# Tuning a minibinder along a strand of a DUF2380 protein

The surface this minibinder covers is built around an exposed β-strand, with a helix on one side and neighboring strands and loops on the other. It belongs to a DUF2380 domain-containing protein from Burkholderiales.

Target sequence: MTIDRIETPALLTRRRCLLAAAGACVVSSRAVQAQAEVPTLAFLGFELIDDQPDPARLPALQARLAMIDRQMAQGLDERGLYRVLALAPAQAAIEHARAENQYLHRCNGCLAGVGDALGTQRVGVGWVQRVSNLILNINLGVWQVREDRLVLTKSVDIRGDNDESWRRGVAYMLRDMVERRARQPRYGI

Starting binder: MSEFQRELLRRYDRNGGYFVFDYDIRDPRDYEYKQAIFAALRSYLENGSFRSIDFDFSGFRFPD

Predicted starting complex, target first:
Amino acid sequence: MTIDRIETPALLTRRRCLLAAAGACVVSSRAVQAQAEVPTLAFLGFELIDDQPDPARLPALQARLAMIDRQMAQGLDERGLYRVLALAPAQAAIEHARAENQYLHRCNGCLAGVGDALGTQRVGVGWVQRVSNLILNINLGVWQVREDRLVLTKSVDIRGDNDESWRRGVAYMLRDMVERRARQPRYGI
Amino acid sequence: MSEFQRELLRRYDRNGGYFVFDYDIRDPRDYEYKQAIFAALRSYLENGSFRSIDFDFSGFRFPD
């Protein structure tokens, strides 16, 4: 897999040792642009914390959660923040974790089995806290599950409870993550 | 309006009604900041101004 999805000039420093053919001094690992720059991630989707639950609203909220599930997974991958893994191999582990915990973003150690099933060290979970139709927050947490380390927790406070406000909130979160990774190369890793 | 409130509103308005920040979900104090910021923004949207949120924000660090 190439990492050419990031529009940054990743190669601007490939040194002029192109010709130095002197025994592969630079050819070995640097020509591939360091596969270590894009860690793998299992993103499990967004959970909902609804402080004003309404059965009539639930189908629309579930559809909107599904919308931002796809937007986040695609956005994390397309922007080169993570290589987002397909979840099918971990379906049983995910179902087990959900059966034992009300919220995966607050479980204690329940994500390690998901990481094991997918051969990845990083698991991400989102959640939306809905307090009213006026203001919500959208959150992303990423854990390194073998080290039991919180990699990041990011929140965006958004205005309005509609498709556009949710899409823009996730887009803004993703944009901020890209900007931070540019300044702090290990951000989110 | 406090210096904290002025900076929060500056960022919120500049971003078109969005405020994004990182926090440590395992740190109860960071969670308190997150909840207090959310309450402050809710009050601003509902009332057009910050109501007196009796919370000490002096330990909060705005993101770069």

The binder has 64 residues, so every residue numbered above 100 here is the target's. The binder's strand pairs with the target's through backbone hydrogen bonds to Ser155 and Asp157. Its first helix touches Tyr172, its second lies over Ile135, and the loop after its strand reaches Trp127.

All structures here are modeled, and every verdict on binding is computed from them rather than measured. Each trial mutates the incumbent, the best design so far, and is compared with it.

## 1. What does Q35N + P63M + D64V do?

Prediction: a large loss. In the binder's tail, Met63 settles against Arg180 and the Val64 backbone hydrogen-bonds to Arg183, residues the old tail only grazed. In the second helix, Asn35 drops glutamine's faint contact with Gln129. Packing against Val131, Leu150 and Thr153 is lost elsewhere, which may outweigh the new contacts. The starting design stays.

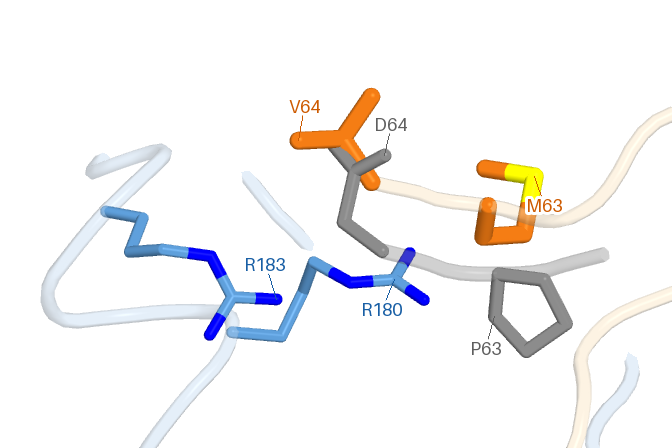
P63M + D64V near target Arg180 and Arg183, with old side chains gray, new ones orange and target residues blue. Each close-up shows one of several predicted models, with close polar atoms joined by dashes; some don't hold up in repeat predictions, and the text doesn't count them.

## 2. How does F19M + D22L + D64Y fare?

Prediction: much weaker binding, with no reliable placement of the binder. In the incumbent's strand, Asp22 forms a salt bridge with Lys154 and a hydrogen bond with Tyr187. Leucine can make neither, a plausible cost, though the other strand mutation and the tail change may contribute.

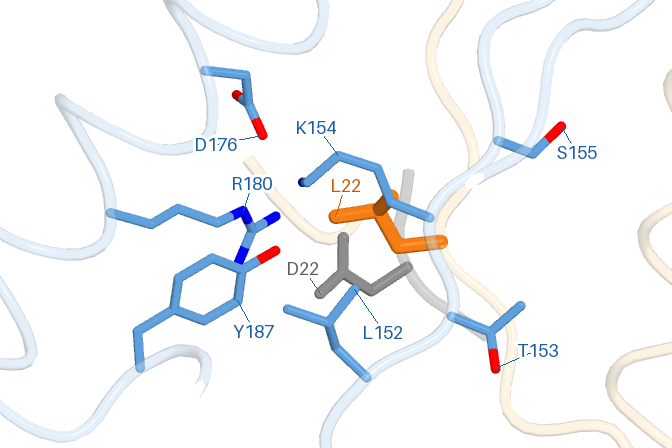
D22L overlaid on the earlier pose, near target Lys154, Arg180 and Tyr187.

## 3. What comes of G17D + Y23I?

Prediction: a large loss, and the binding geometry is uncertain. These positions flank the binder's strand. Gly17 sits close to Asp157, where aspartate might bring crowding and charge repulsion. Tyr23 rests against Thr153 and Ser155, a fit that branched isoleucine may not reproduce.

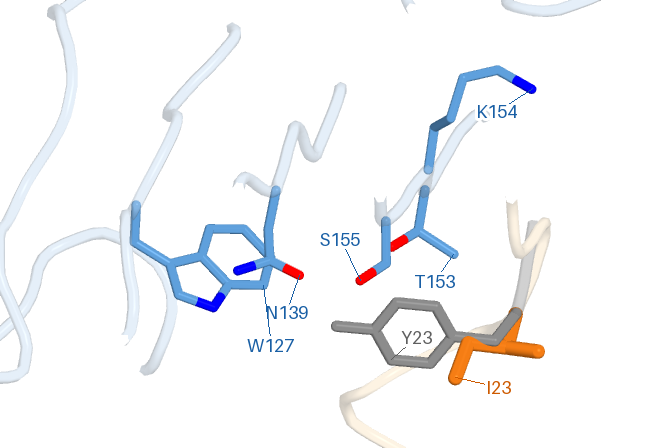
Y23I beside target Trp127, Thr153 and Ser155.

## 4. Does Y18H + F19L + Y23F change binding?

Prediction: the variant binds far more weakly and has no dependable pose. The binder's Tyr18 normally spans Val156 and Ile158 on the target's strand and Arg168, Gly169 and Tyr172 on its helix. Histidine may cover that junction less well, but its effect cannot be separated from the other mutations.

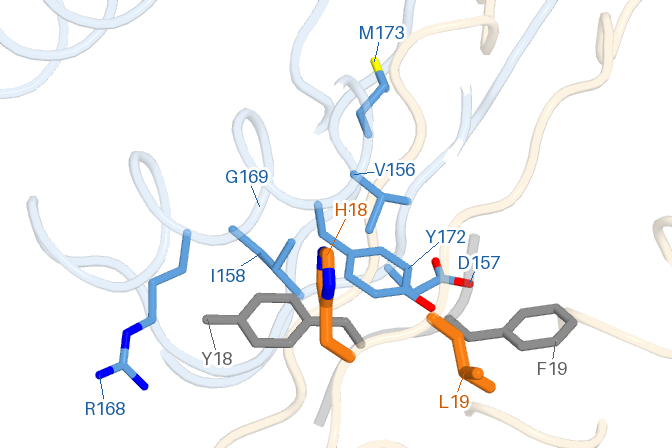
Y18H + F19L overlaid on the earlier pose, near target Val156, Asp157 and Tyr172.

## 5. What happens with Y18P + F19Y + F21A?

Prediction: a large loss, with the complex left unresolved. All these mutations fall in the binder's strand, where Phe19 and Phe21 pair through their backbones with Asp157 and Ser155. Proline restricts the backbone and lacks an amide hydrogen, so it could distort that pairing while also removing Tyr18's packing.

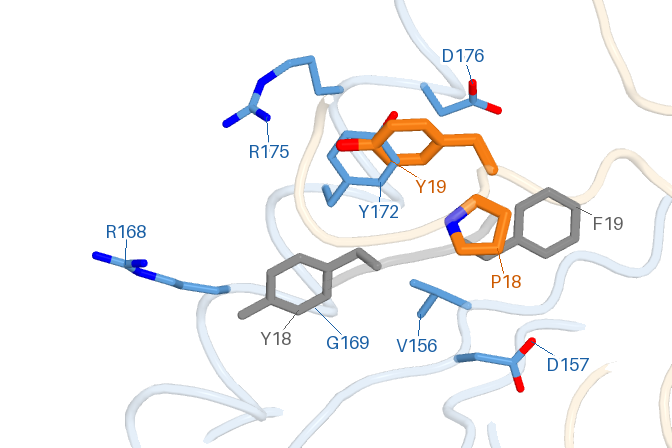
Y18P + F19Y overlaid on the earlier pose, near target Asp157, Arg168 and Tyr172.

## 6. Where does Y12G + N15K + D24K lead?

Prediction: much weaker binding, without a trustworthy pose to explain it. In the incumbent, first-helix Asn15 hydrogen-bonds to Tyr172 and loop residue Asp24 touches Leu150. Lysines may disturb these contacts, and glycine at position 12 may loosen the helix.

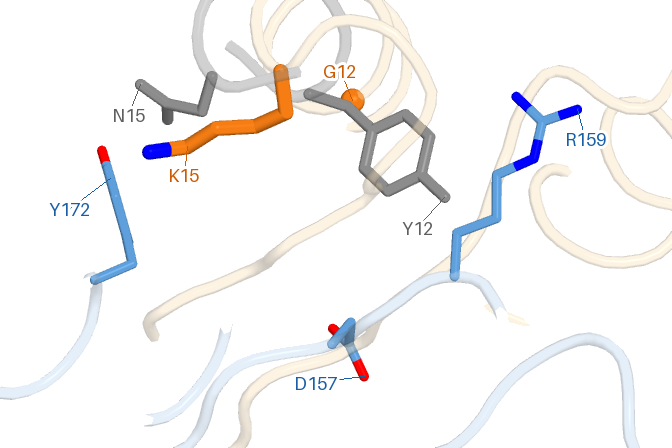
Y12G + N15K overlaid on the earlier pose, near target Asp157, Arg159 and Tyr172.

## 7. What about Y12D + Y18H + F19N?

Prediction: a large loss, and the binder finds no convincing position. Large aromatics in its first helix and strand all become smaller and more polar. Possible costs include giving up Tyr18's broad packing and placing a negative Asp12 near the target's Asp157.

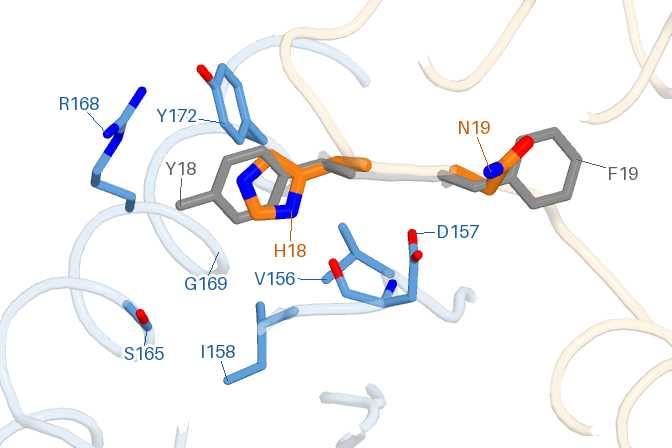
Y18H + F19N beside target Val156, Asp157 and Tyr172.

## 8. How does Y12H + L45N + E46A compare?

Prediction: it binds much more weakly, in no well-defined arrangement. The binder's Tyr12 and Glu46 only brush the target, whereas Leu45, in the second helix, leans on Ile135 and Arg159. Polar asparagine is probably a poor substitute in that hydrophobic contact.

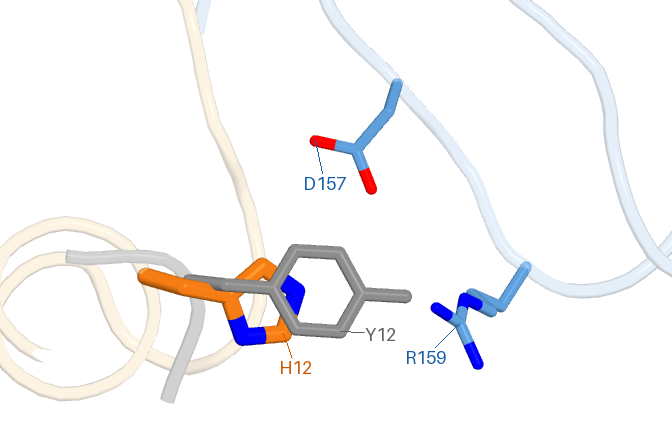
Y12H beside target Asp157 and Arg159.

## 9. What is the effect of Y18H + R42A?

Prediction: a large loss. In the binder's strand, His18 keeps Val156 and Tyr172 and adds a hydrogen bond to the Asp157 backbone, but lets go of Ile158, Arg168 and Gly169. In the second helix, Ala42 retains Ile135 but not Val131. The reduced hold on the target's helix may matter, although neither mutation is tested alone.

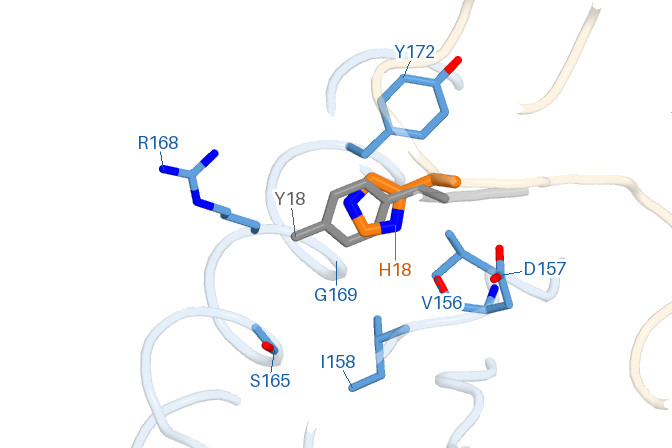
Y18H among target Val156, Asp157, Arg168 and Tyr172.

## 10. What follows from Y23E + F38Y?

Prediction: far weaker binding, with no settled pose. Glutamate puts a charge where the binder's Tyr23 ring lay against Thr153 and Ser155. In the second helix, Phe38 already presses against Val131, Ile135, Leu136 and Asn137, perhaps leaving little room for a hydroxyl. The starting design is still the incumbent.

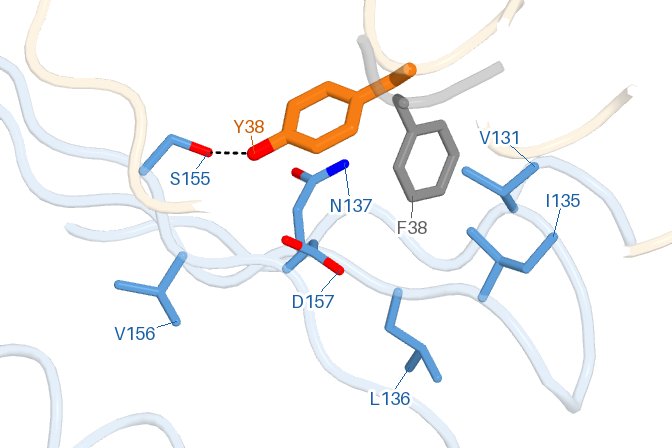
F38Y beside target Val131, Ile135, Asn137 and Asp157.

## 11. How does I25Q + F38S fare?

Prediction: a gain. In the binder's loop, Gln25 keeps isoleucine's contacts with Trp127 and Thr153, gives up Leu150 and hydrogen-bonds to the His105 backbone. Ser38 trades phenylalanine's packing for hydrogen bonds to Asn137 and Asp157, while the binder's Lys34 gains one to Gln129.

Both sites offer polar partners that hydrocarbon side chains cannot satisfy, which may explain the result. The pair is carried forward in the new incumbent.

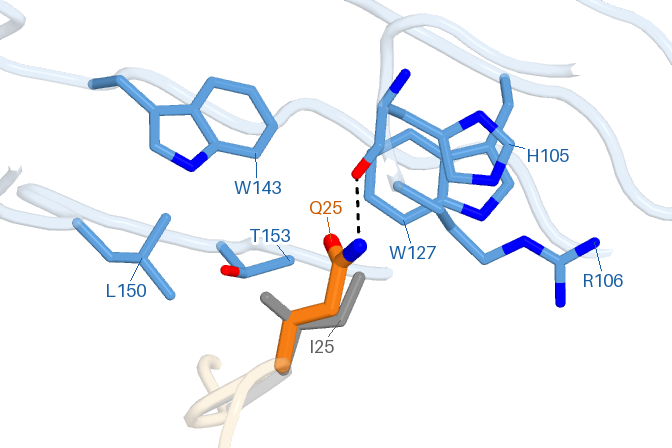
I25Q beside target His105, Trp127, Leu150 and Thr153.

## 12. What does G17T + D22E + S38P do?

Prediction: a large loss, and the binder cannot be placed reliably. Proline removes Ser38's hydrogen-bonding hydroxyl and may bend the second helix. Threonine could crowd the loop at position 17, and the longer glutamate could misalign the salt bridges that Asp22 makes with Lys154 and Arg180. The incumbent stands.

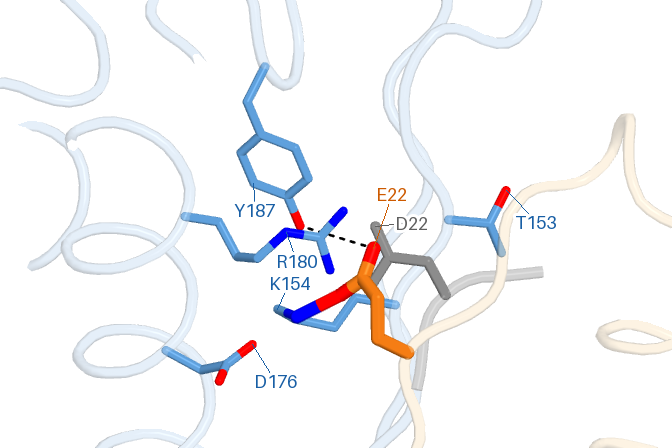
D22E beside target Lys154, Asp176, Arg180 and Tyr187.

## 13. What comes of Y18E + F21H + R42A?

Prediction: the variant binds more tightly. The binder's Glu18 gives up Val156 and Ile158 but stays against Arg168 and Tyr172, forming a salt bridge with Arg168 and a hydrogen bond to the Gly169 backbone. The binder's Gly16 backbone also engages Arg168. His21 preserves the strand pairing with Ser155 without phenylalanine's packing, and Ala42 keeps Ile135 while losing Ser132.

R42A also appeared in trial 9, where His18 let go of Arg168. The contrast suggests that gripping the target's helix is useful, though the designs differ elsewhere too. All three mutations join the incumbent.

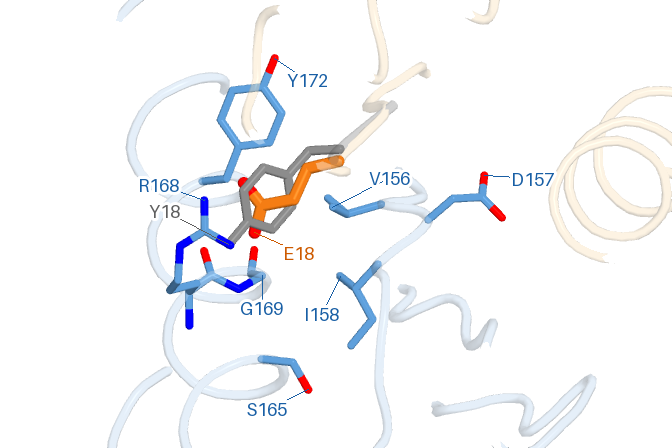
Y18E beside target Arg168, Gly169 and Tyr172.

## 14. Does Y12F + N15H + Y23F change binding?

Prediction: a gain. In the binder's first helix, Phe12 nestles against Ile135 and Arg159, which tyrosine only skimmed. His15 keeps asparagine's interactions with Tyr172 and adds a backbone hydrogen bond to Arg168. In the loop, Phe23 holds Thr153 and Ser155 and now reaches Trp127.

Removing the hydroxyls may let both rings sit closer to nonpolar surfaces. Y23F was also part of trial 4's predicted loss, so it is no guarantee by itself. This trio is carried forward.

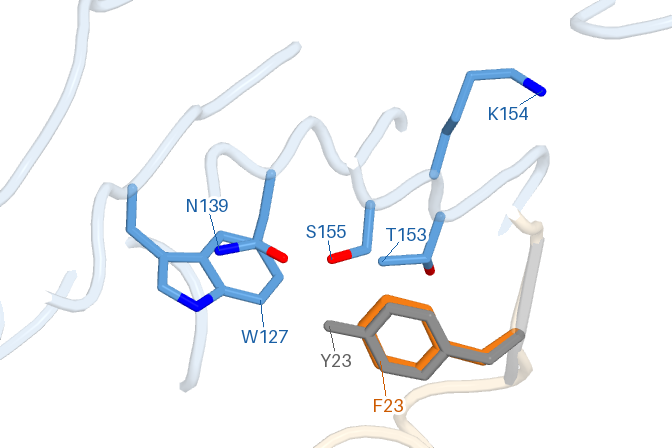
Y23F beside target Trp127, Thr153 and Ser155.

## 15. What happens with F19H + L41F + L45W?

Prediction: much weaker binding. His19 preserves the binder's strand pairing, and the larger second-helix residues find no new partners: Phe41 still meets Ile135 and Asp157, while Trp45 keeps Ile135 and Arg159 but loses Leu134. Phe12 comes off Ile135, and the His15 and Glu18 bonds to Arg168 disappear. The added bulk may shift the binder. Nothing is kept.

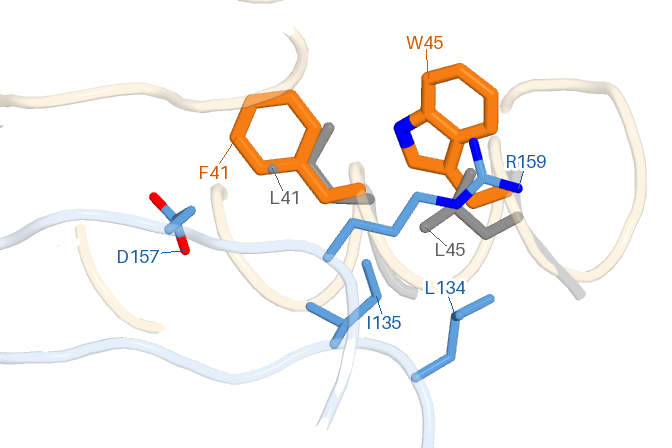
L41F + L45W beside target Leu134, Ile135, Asp157 and Arg159.

## 16. How does F19I + L41M compare?

Prediction: a large loss. The local contacts do not explain it, since the binder's Ile19 still pairs with Asp157 and Met41 keeps leucine's partners. Farther off, Phe12 leaves Ile135, and the His15 and Gly16 backbones release Arg168, hinting at a displaced first helix. The incumbent stays.

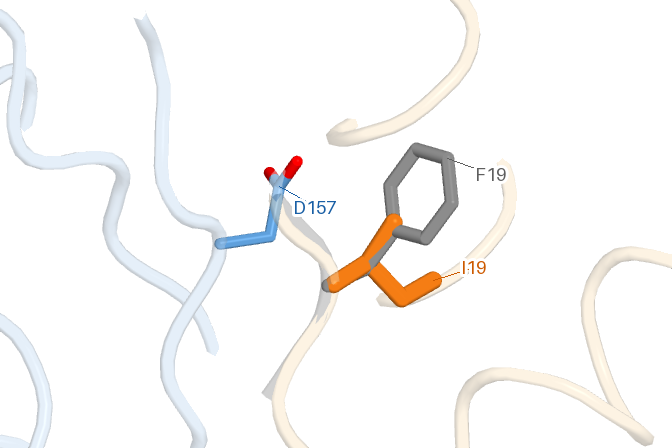
F19I beside target Asp157.

## 17. Where does L41A + L45F lead?

Prediction: the variant binds far more weakly. In the binder's second helix, Ala41 no longer reaches Asp157 and Phe45 loses Leu134. Despite some new packing elsewhere, Phe12 again leaves Ile135, and backbone hydrogen bonds from His15 to Arg168 and Gly17 to Arg159 vanish. The leucines, which are retained, may have the shape that keeps both helices seated.

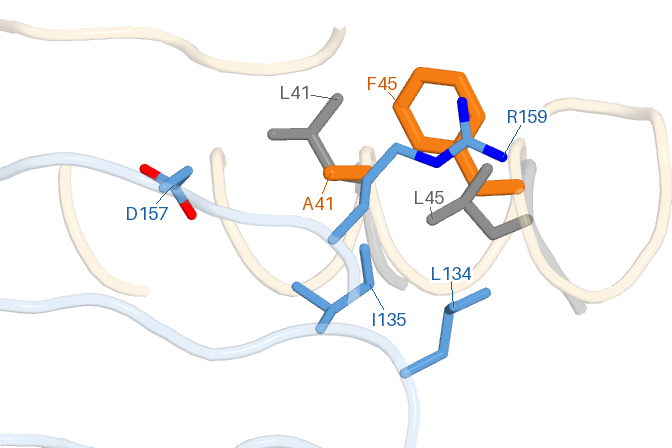
L41A + L45F beside target Leu134, Ile135, Asp157 and Arg159.

## 18. What is the effect of H15D + H21R?

Prediction: essentially no change. The binder's Asp15 keeps its hold on Tyr172 but loses the backbone bond to Arg168, while Phe23 picks up Lys154. Arg21 pairs with Ser155 just as histidine did, suggesting that this position works mainly through its backbone. Neither mutation is adopted.

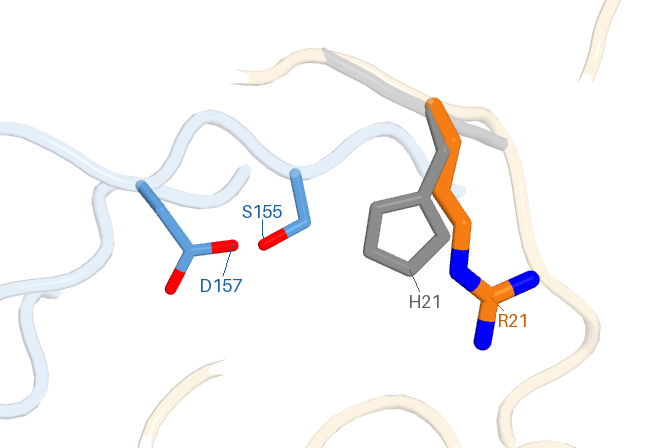
H21R beside target Ser155 and Asp157.

## What this target wants from a binder

The best design comes from trial 14 and carries Y12F + N15H + Y18E + F21H + Y23F + I25Q + F38S + R42A. It is predicted to bind much more tightly than the starting design, and its interface is modeled with confidence.

Final binder: MSEFQRELLRRFDRHGGEFVHDFDQRDPRDYEYKQAISAALASYLENGSFRSIDFDFSGFRFPD

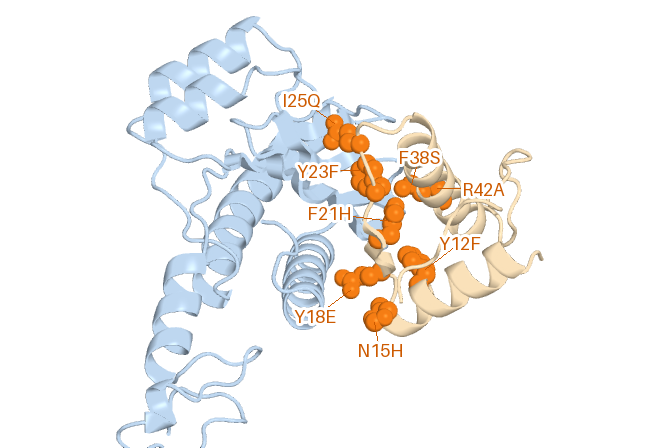
The final complex, with the target pale blue, the binder pale orange and side chains that differ from the start as orange spheres.

The predictions favor a binder whose backbone, at positions 17, 19, 21 and 23, pairs with the target's Arg159, Asp157, Ser155 and Thr153. Side-chain preferences are less certain, because the mutations always came in groups.

Toward the target's helix, the favored pattern is a hydrophobic Val20 between acidic residues: Glu18 for Arg168, and Asp22 for Lys154 and Arg180. Position 15 supplies a hydrogen-bonding partner for Tyr172. Across the sheet, the models favor polar Gln25, Lys34 and Ser38 where the target offers hydrogen bonds, Phe23 against Trp127, and a nonpolar cluster of Phe12, Leu41, Ala42 and Leu45 around Ile135.

The predictions argue against proline in the binder's strand or second helix, and against replacing Gly17, Phe19, Asp22, Leu41 or Leu45. Every variant with one of those changes gives a large predicted loss, sometimes even when the mutated residues keep their own contacts.